# Designing a nanobody against a DUF2267 protein

The target is a DUF2267 domain-containing protein from Actinomycetes, or possibly one domain of it. The site consists mostly of helices, with a nonpolar patch bordered by charged side chains and short loops. The binder is a 122-residue nanobody, numbered sequentially along its chain. All structures and changes in binding here come from computation, not measurement.

Target sequence: MKYNEFIEAVAGRVGGSQDEAAVLAVAVLATLAERLTADEAHDLSSELPKALQGPLRGRRSRPAEAFGVDEFVRRVAERAGVGPDRARVGTRAVFATLHEAVSGGEFRDVVAQLPPEFADLIETVPRHTRAPG

Starting binder: QVQLVESGGGLVQAGGSLRLSCAASGSSISRYTMGWYRQAPGKQRELVAVIFRFGYTIYADSVEGRSTISSDNAKNTVYLQLSSLKPEDTAVYYCNALRLHKDTGGGRESYWGQGTQVTVSS

Predicted complex (target, then binder):
């Protein structure tokens, strides 16, 4: 999936502009980089457009942290400059877009590192505009 | 509210280098996601590079490896360094400042400069 396609998919799912979708996508990916092992964050980044690899690779100076869904959403909200409801919507949109963009094996590896409380964030999120393809 | 003024454009030979500047006034650039975009005649405006408030950067594939976005908070200025310039880099380059609203999904502040022309001759 190309960068523009990824961002359009996120925008369609959050019901917002591509500018907002880019901010949310980077915020979620940067937060994922803190929650995943360095190896998994790197593996995930290799299946993303080059433009979105930086958040997952530029954050490798710290070991994986063990935080839950509420702290995940809080960090996304802080990074993106949005409220917690919008951060949750954005997080769900980015996970759904990741599921679409990367291999099934890679997505399962990411999910395997997340505690069960992330299940609501991993659900399929329909796009508000047109479905792809 | 922020005002943005781009400079540093001009005519350059292919293979050359150029540094674009975006001087901001009215607010600190540290409050915004700052970006460079470009538009060639008859084409849509496209992303070149973005620097997020927390220091993350992204680059379009077309300029990856030959561009660097950076900021200087003391001078309230964002830079785009372009190297190994190609004729297809010819475009008007625009600076953008973006901030999202905390309480709305559709609310955002987005400000654009006037643009600076870059022309790359072969």
């Amino acid at each position: 999936m190309k960068y523009n396609e990824f961002i359009e998919a996120v925008a369609g799912r959050v019901g917002g502009s591509q500018d907002e979708a880019a901010v949310l996508a980077v915020a979620v990916l940067a937060t994922l980089a803190e929650r995943l092992t360095a190896d998994e964050a790197h593996d995930l980044s290799s299946e993303l457009p080059k433009a979105l690899q930086g958040p997952l690779r530029g954050r490798r100076s710290r070991p994986a942290e063990a935080f839950g869904v509420d702290e995940f959403v809080r960090r996304v909200a802080e990074r993106a400059g949005v409220g917690p409801d919008r951060a949750r919507v954005g997080t769900r949109a980015v996970f759904a877009t990741l599921h679409e963009a990367v291999s099934g094996g890679e997505f399962r590896d990411v999910v395997a590192q997340l505690p069960p409380e992330f299940a609501d964030l991993i659900e399929t999120v329909p796009r508000h505009t047109r479905a792809p393809g | 509210q922020v005002q943005l003024v781009e400079s540093g454009g001009g005519l350059v030979q292919a293979g050359g280098s150029l540094r674009l500047s975006c001087a901001a006034s009215g607010s600190s650039i540290s409050r915004y996601t700052m970006g460079w975009y470009r538009q060639a005649p008859g084409k849509q405006r496209e992303l070149v590079a973005v620097i997020f408030r927390f220091g993350y950067t992204i680059y379009a594939d077309s300029v990856e490896g030959r561009s660097t976005i950076s900021s200087d908070n003391a001078k309230n200025t964002v830079y785009l360094q372009l190297s190994s310039l190609k004729p297809e880099d010819t475009a008007v380059y625009y600076c953008n400042a973006l901030r999202l609203h905390k309480d709305t999904g559709g609310g955002r502040e987005s400000y654009w400069g006037q643009g600076t022309q870059v022309t790359v001759s072969s």

At the start, binder Phe52 in CDR2 and Leu100 in CDR3 meet over target Val23. Each design adds mutations to the baseline, the best binder so far, and is compared with it.

## CDR2 and the helical face

With Y59T, the binder may well bind the target just as before. Binder Tyr59 only grazes target Ala51, and threonine makes no lasting contact, so there seems little to lose. Binder Thr33 picks up target Val23 and binder Glu64 forms a salt bridge with target Lys50, without net benefit. The baseline stays.

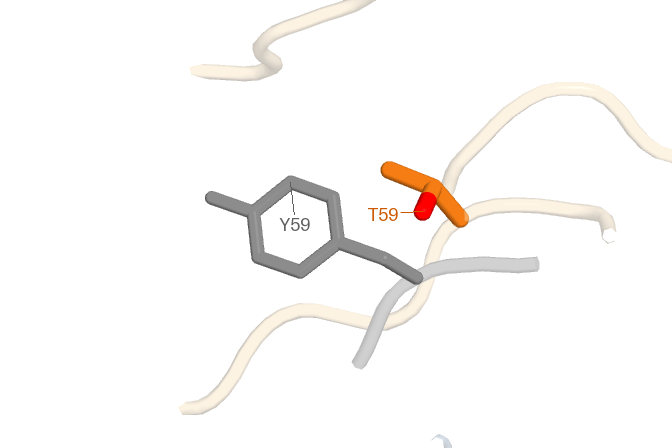
Y59T, with no target residue near enough to draw; close-ups show old side chains in gray, new ones in orange and target residues in blue. In every panel, a dashed line is a polar contact in that particular model; some don't hold up in repeat predictions, and the text doesn't count them.

F52H+R53M+G105W pushes predicted binding sharply downward and is dropped. Binder Phe52 covers target Ala22, Val23 and Val26, whereas the more polar histidine keeps only Val26. Met53 lacks the old arginine's hydrogen bonds to the target backbone at Glu78 and Arg79. Trp105 reaches target Val14, Arg86 and Val89, so new contacts alone do not ensure a gain. No single mutation can be blamed.

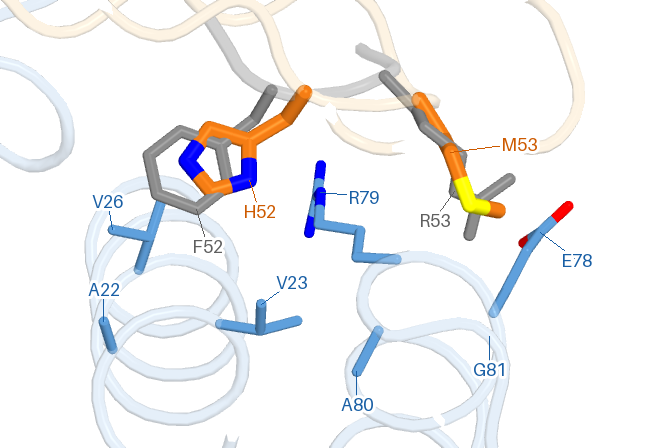
F52H and R53M beside target Ala22, Val23, Val26 and Glu78 to Gly81.

In this model, F54S+Y56F+L100R appears to leave the binder far worse at binding, and it is discarded. No reliable bound arrangement emerges. In the baseline, binder Phe54 lies against target Glu78 and Arg79, Tyr56 against target Ala30 and Pro55, and Leu100 against target Glu20, Val23 and Val82. Removing a ring or placing a charge between valines could each be costly.

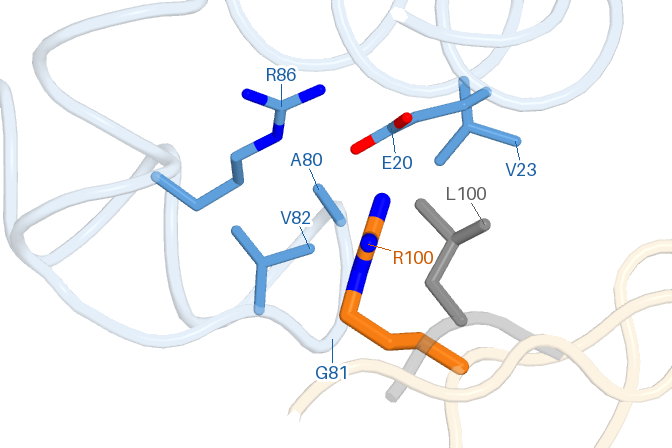
L100R laid onto the baseline's pose, with target Glu20, Val23, Val82 and nearby residues.

## CDR3 and the contacts on either side

The predicted effect of R108Y on binding is detrimental. Binder Arg108 hydrogen-bonds to target Ser17 and forms a salt bridge with target Asp19, while the uncharged tyrosine only brushes them. It probably brings bulk to this polar edge without replacing those interactions. Arg108 stays in the baseline.

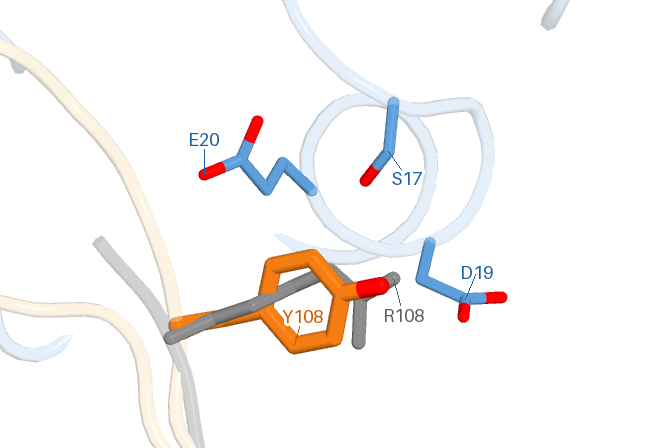
R108Y beside target Ser17, Asp19 and Glu20.

For I58F, the computed consequence for complex formation is a large loss. Binder Ile58 nestles against target Tyr3 and Ala51, but with phenylalanine the complex cannot be placed with confidence. Both side chains are nonpolar, which suggests that shape matters and the ring does not fit. Isoleucine is kept.

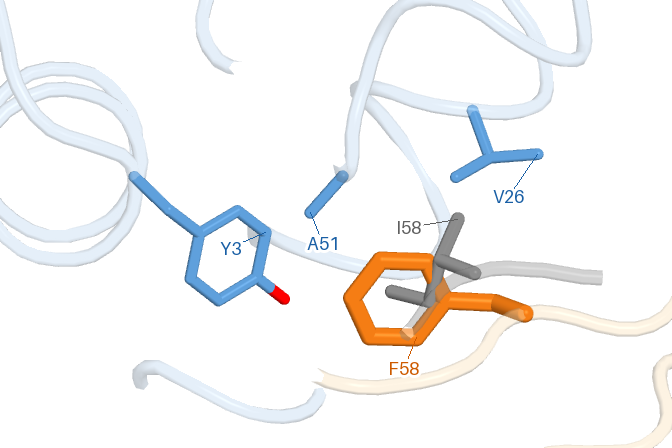
I58F near target Tyr3, Val26 and Ala51.

With L100S, the binder may well bind much less avidly, so the baseline holds. No convincing complex is found. Binder Leu100 spans target Val23 and Val82, and a short, polar serine presumably leaves their nonpolar surfaces uncovered.

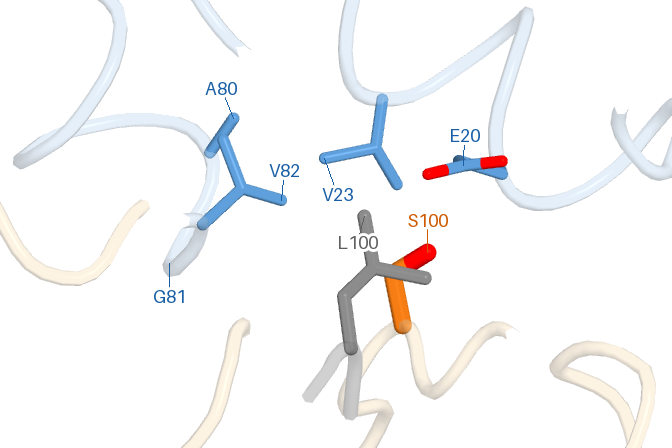
L100S among target Glu20, Val23, Ala80, Gly81 and Val82.

H101S pushes predicted binding upward and enters the baseline. Binder His101 skims target Gly81 and Val82, and serine does much the same while also nearing target Gly83. The salt bridge from binder Glu64 to target Lys50 appears, but binder Ile58 leaves target Ala51 and binder Lys102 loses its backbone hydrogen bond to target Gly83. These contacts do not explain the gain, though a small residue may sit more easily beside the loop.

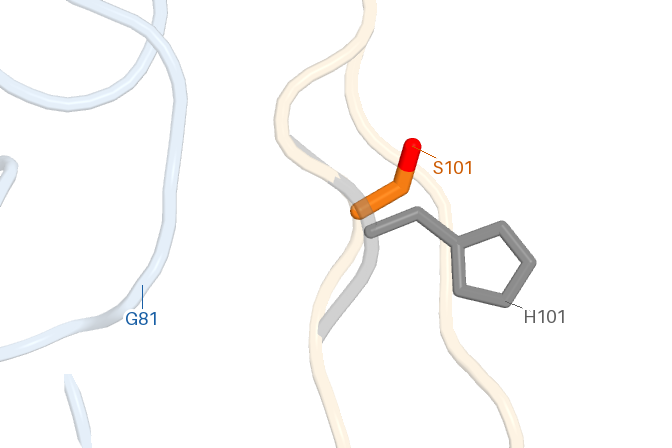
H101S next to target Gly81.

In this model, K102R appears to leave the binder no better or worse at binding. Like lysine, arginine rests on target Gly81 and Val82, and it adds a salt bridge with target Glu78. Surface salt bridges often yield little because water already satisfies both charges, which may apply here. The baseline keeps Lys102.

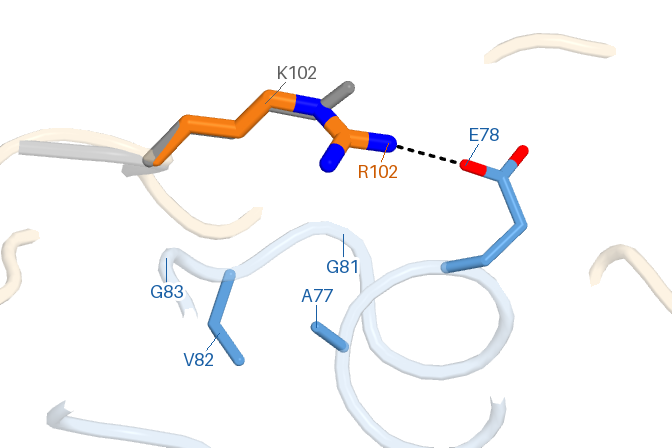
K102R with target Ala77, Glu78, Gly81, Val82 and Gly83.

## The CDR2 rings and the target's Gly81 loop

The predicted effect of F52I+Y56F is strongly detrimental, and the pair is set aside. The binder shifts on the target. Ile52 gives up target Ala22 and adds Ala27 and Arg79, while Phe56 moves from target Gly54 and Pro55 to Ala30 and Arg79. Binder Phe54 leaves target Val26, and binder Arg108 leaves target Ser17. The original pair may set the binder's position, though their separate roles are unresolved.

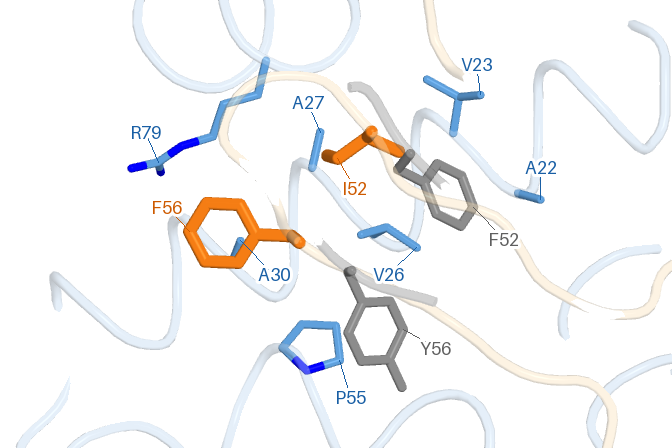
F52I and Y56F with target Val23, Val26, Ala30, Pro55 and their neighbours.

For R53S, the computed consequence is a gain in binding, and this design becomes the baseline. Binder Arg53 hydrogen-bonds to the backbone of target Glu78, whereas serine just brushes target Arg79. Meanwhile binder Tyr56 gains a hydrogen bond to target Arg59. A short, uncharged side chain near target Arg79 may ease crowding or repulsion enough to outweigh the lost bond.

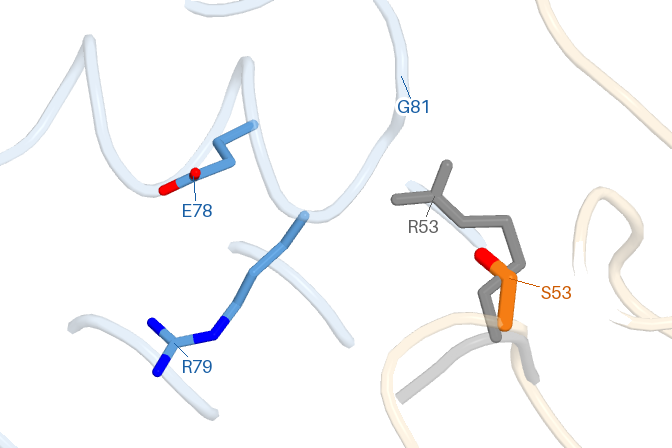
R53S beside target Glu78, Arg79 and Gly81.

With K102I, the binder may well bind far less avidly. Binder Lys102 lies along target Gly81 and Val82, but the shorter, branched isoleucine hardly reaches them. Binder Tyr56 also loses target Val26 and Arg59. Since arginine is tolerated, the position seems to need length, flexibility or positive charge. The mutation is dropped.

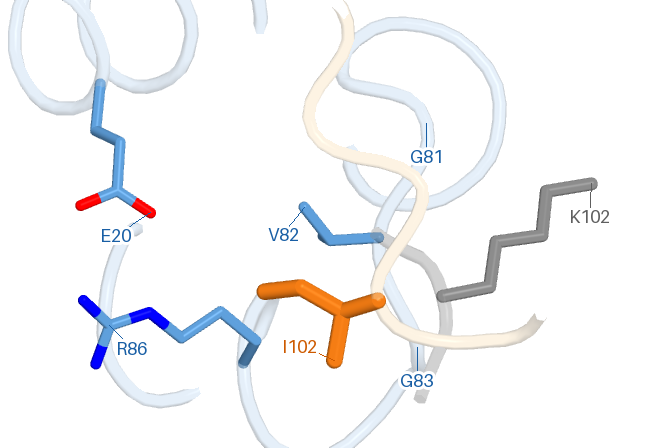
K102I with target Glu20, Gly81, Val82, Gly83 and Arg86.

Y56I+Y59L+L100V pushes predicted binding steeply downward, leaving the baseline in place. No dependable complex emerges. The design removes binder Tyr56, whose ring meets target Val26, Ala30 and Pro55 and whose hydroxyl can bond to target Arg59, and it shortens binder Leu100. Those changes are likelier causes than replacing the peripheral Tyr59, but their effects cannot be separated here.

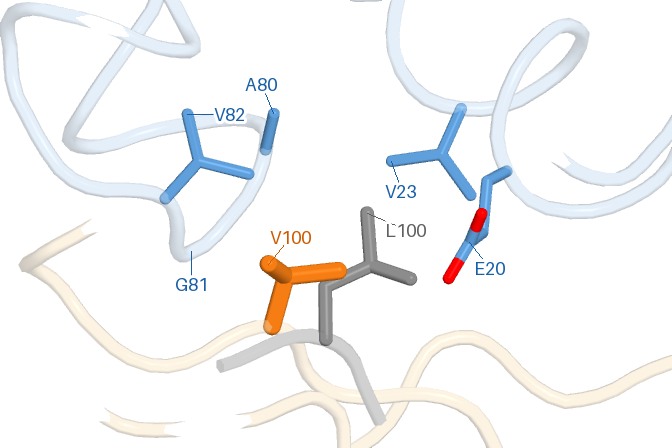
L100V near target Glu20, Val23, Ala80, Gly81 and Val82.

## The CDR3 tip and the nonpolar patch

In this model, K102R+G105P appears to leave the binder better at binding, and both mutations are carried forward. Arg102 keeps the lysine's contacts with target Gly81 and Val82 and restores the backbone hydrogen bond to target Gly83. Pro105 lightly touches target Arg86, where glycine had no steady partner. Proline may stiffen the loop in a useful shape. K102R alone is neutral on an earlier baseline, which points to the proline or the combination without settling the matter.

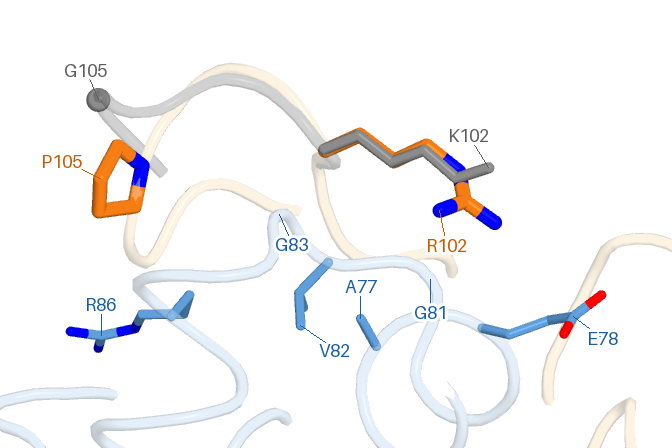
K102R and G105P with target Glu78, Gly81 to Gly83, Arg86 and nearby Ala77.

The predicted effect of I58S+S101W is strongly detrimental, and neither is kept. Ser58 trades isoleucine's packing against target Tyr3 and Ala51 for a hydrogen bond to the Ala51 backbone. Trp101, despite its size, only skims target Gly81 and Val82. Lost nonpolar contact and added bulk are both plausible causes.

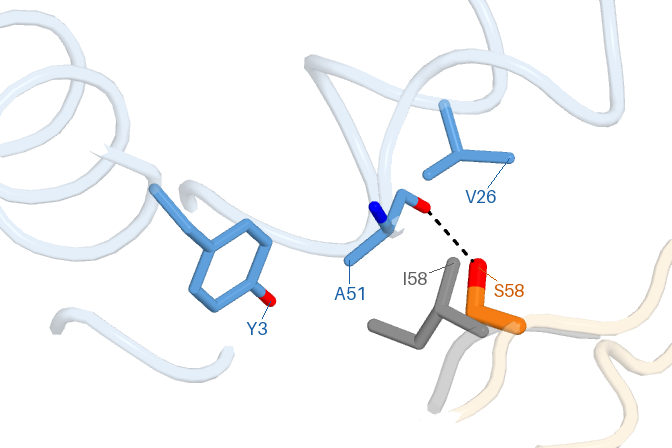
I58S beside target Tyr3, Val26 and Ala51.

For T33N+T104R+R108A, the computed consequence is a gain, giving a new baseline. Asn33 presses on target Val23, which threonine only grazed, and Arg104 brushes target Arg86, where threonine had no steady contact. Ala108 gives up target Ser17 and settles against target Glu20. Binder Leu100 now reaches target Leu24, and binder Ser101 makes a backbone hydrogen bond to target Arg86. CDR3 may be seating more closely, though no one mutation earns the credit. Arg108 is evidently dispensable in this combination, so tyrosine's bulk may have been part of its problem.

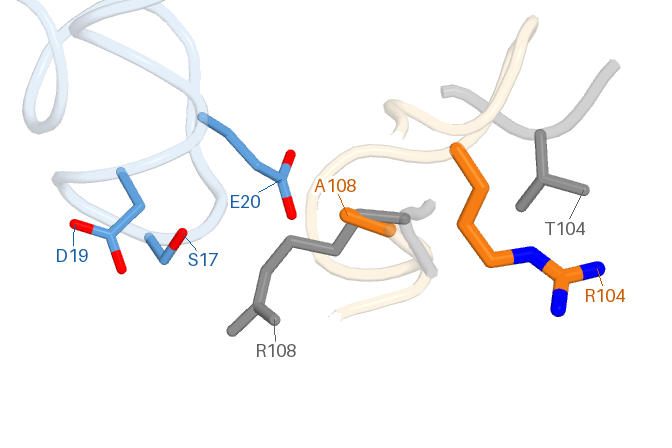
R108A and T104R, with target Ser17, Asp19 and Glu20 drawn.

With L100V, the binder may well bind much less avidly, and leucine stays. Valine still touches target Glu20, Val23 and Val82 but falls short of Leu24. Binder Asn33 loses target Val23, and the hydrogen bonds from binder Ser101 and Arg102 to target Arg86 and Gly83 disappear. New bonds from binder Gly106 to target Ser17 do not compensate. Leucine's extra reach seems to position the surrounding loop.

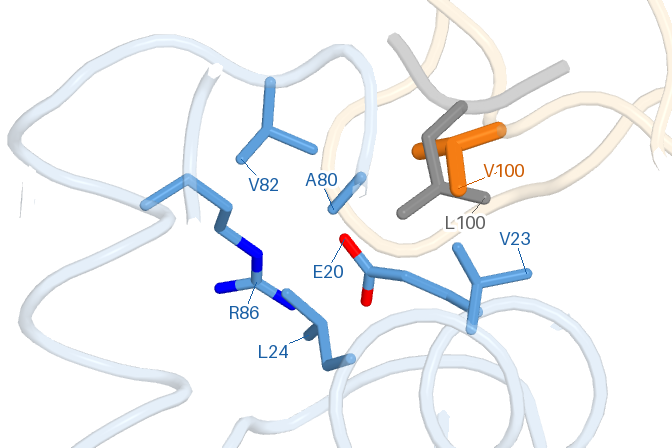
L100V among target Glu20, Val23, Leu24, Ala80, Val82 and Arg86.

L98G+L100W pushes predicted binding far downward and is not adopted. No trustworthy complex is found. Glycine removes the side chain that binder Leu98 rests against target Asp19, and tryptophan may be too large for the space Leu100 fills. Either could be responsible.

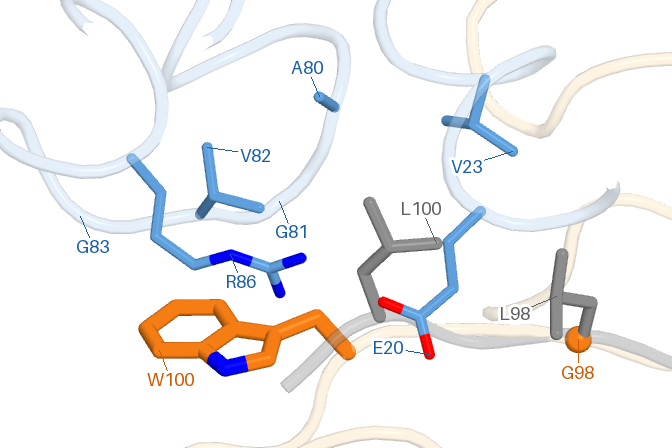
L98G and L100W laid onto the baseline's pose, near target Glu20, Val23, Val82 and surrounding residues.

In this model, F54L+D103E appears to leave the binder worse at binding, so the baseline stands. Binder Phe54 covers target Val26, Ala27 and Arg79, whereas leucine keeps only Arg79. Glu103 loses the aspartate's light contact with target Gly83 and Arg86, and binder Leu100 slips off target Leu24. The missing ring is a plausible cause, but it is not tested alone.

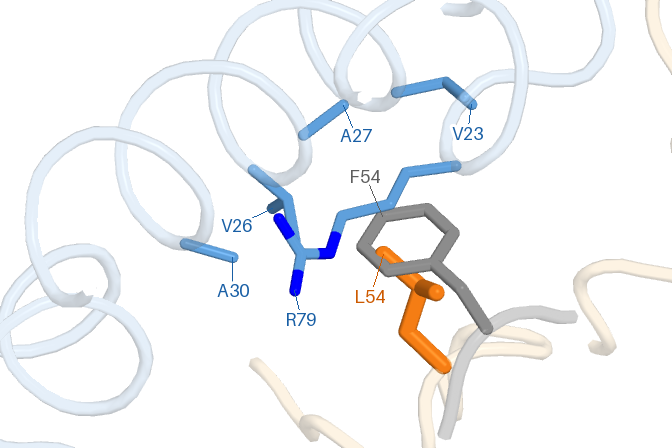
F54L beside target Val23, Val26, Ala27, Ala30 and Arg79.

## The interface as a whole

The best design is T33N+R53S+H101S+K102R+T104R+G105P+R108A. It is predicted to bind far better than the starting nanobody, with a confidently modelled interface.

Final binder: QVQLVESGGGLVQAGGSLRLSCAASGSSISRYNMGWYRQAPGKQRELVAVIFSFGYTIYADSVEGRSTISSDNAKNTVYLQLSSLKPEDTAVYYCNALRLSRDRPGGAESYWGQGTQVTVSS

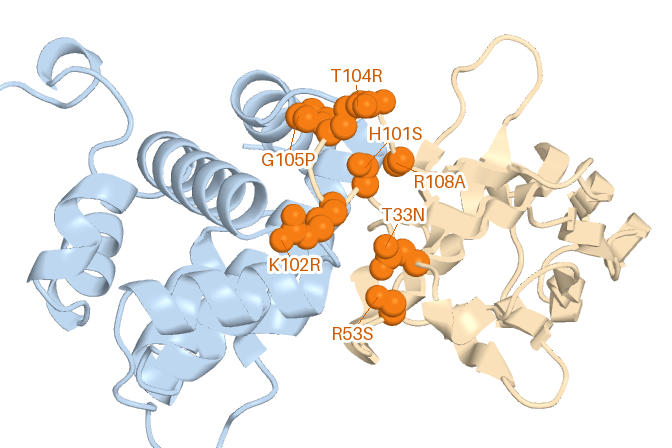
The whole final complex, with the target in pale blue, the binder in pale orange and side chains that differ from the start as orange spheres.

The predictions favor a binder that covers the target's nonpolar patch with closely fitted side chains. Binder position 100 wants leucine, reaching target Val23, Leu24 and Val82; serine and valine each cost heavily. Position 58 favors isoleucine against target Tyr3 and Ala51. Binder Phe52, Phe54 and Tyr56 form an aromatic cover from target Val23 to Pro55 and seem worth preserving, although they are only mutated in combinations.

Around that core, the predictions favor small serines at binder positions 53 and 101, and lysine or arginine at 102, along the target's Gly81 to Gly83 loop. Binder Asn33, Arg104, Pro105 and Ala108 are supported only as parts of combinations. The changes to avoid are shrinking the nonpolar anchors, forcing a ring into position 58 or 108, placing isoleucine at 102, and giving up close packing for an extra polar contact.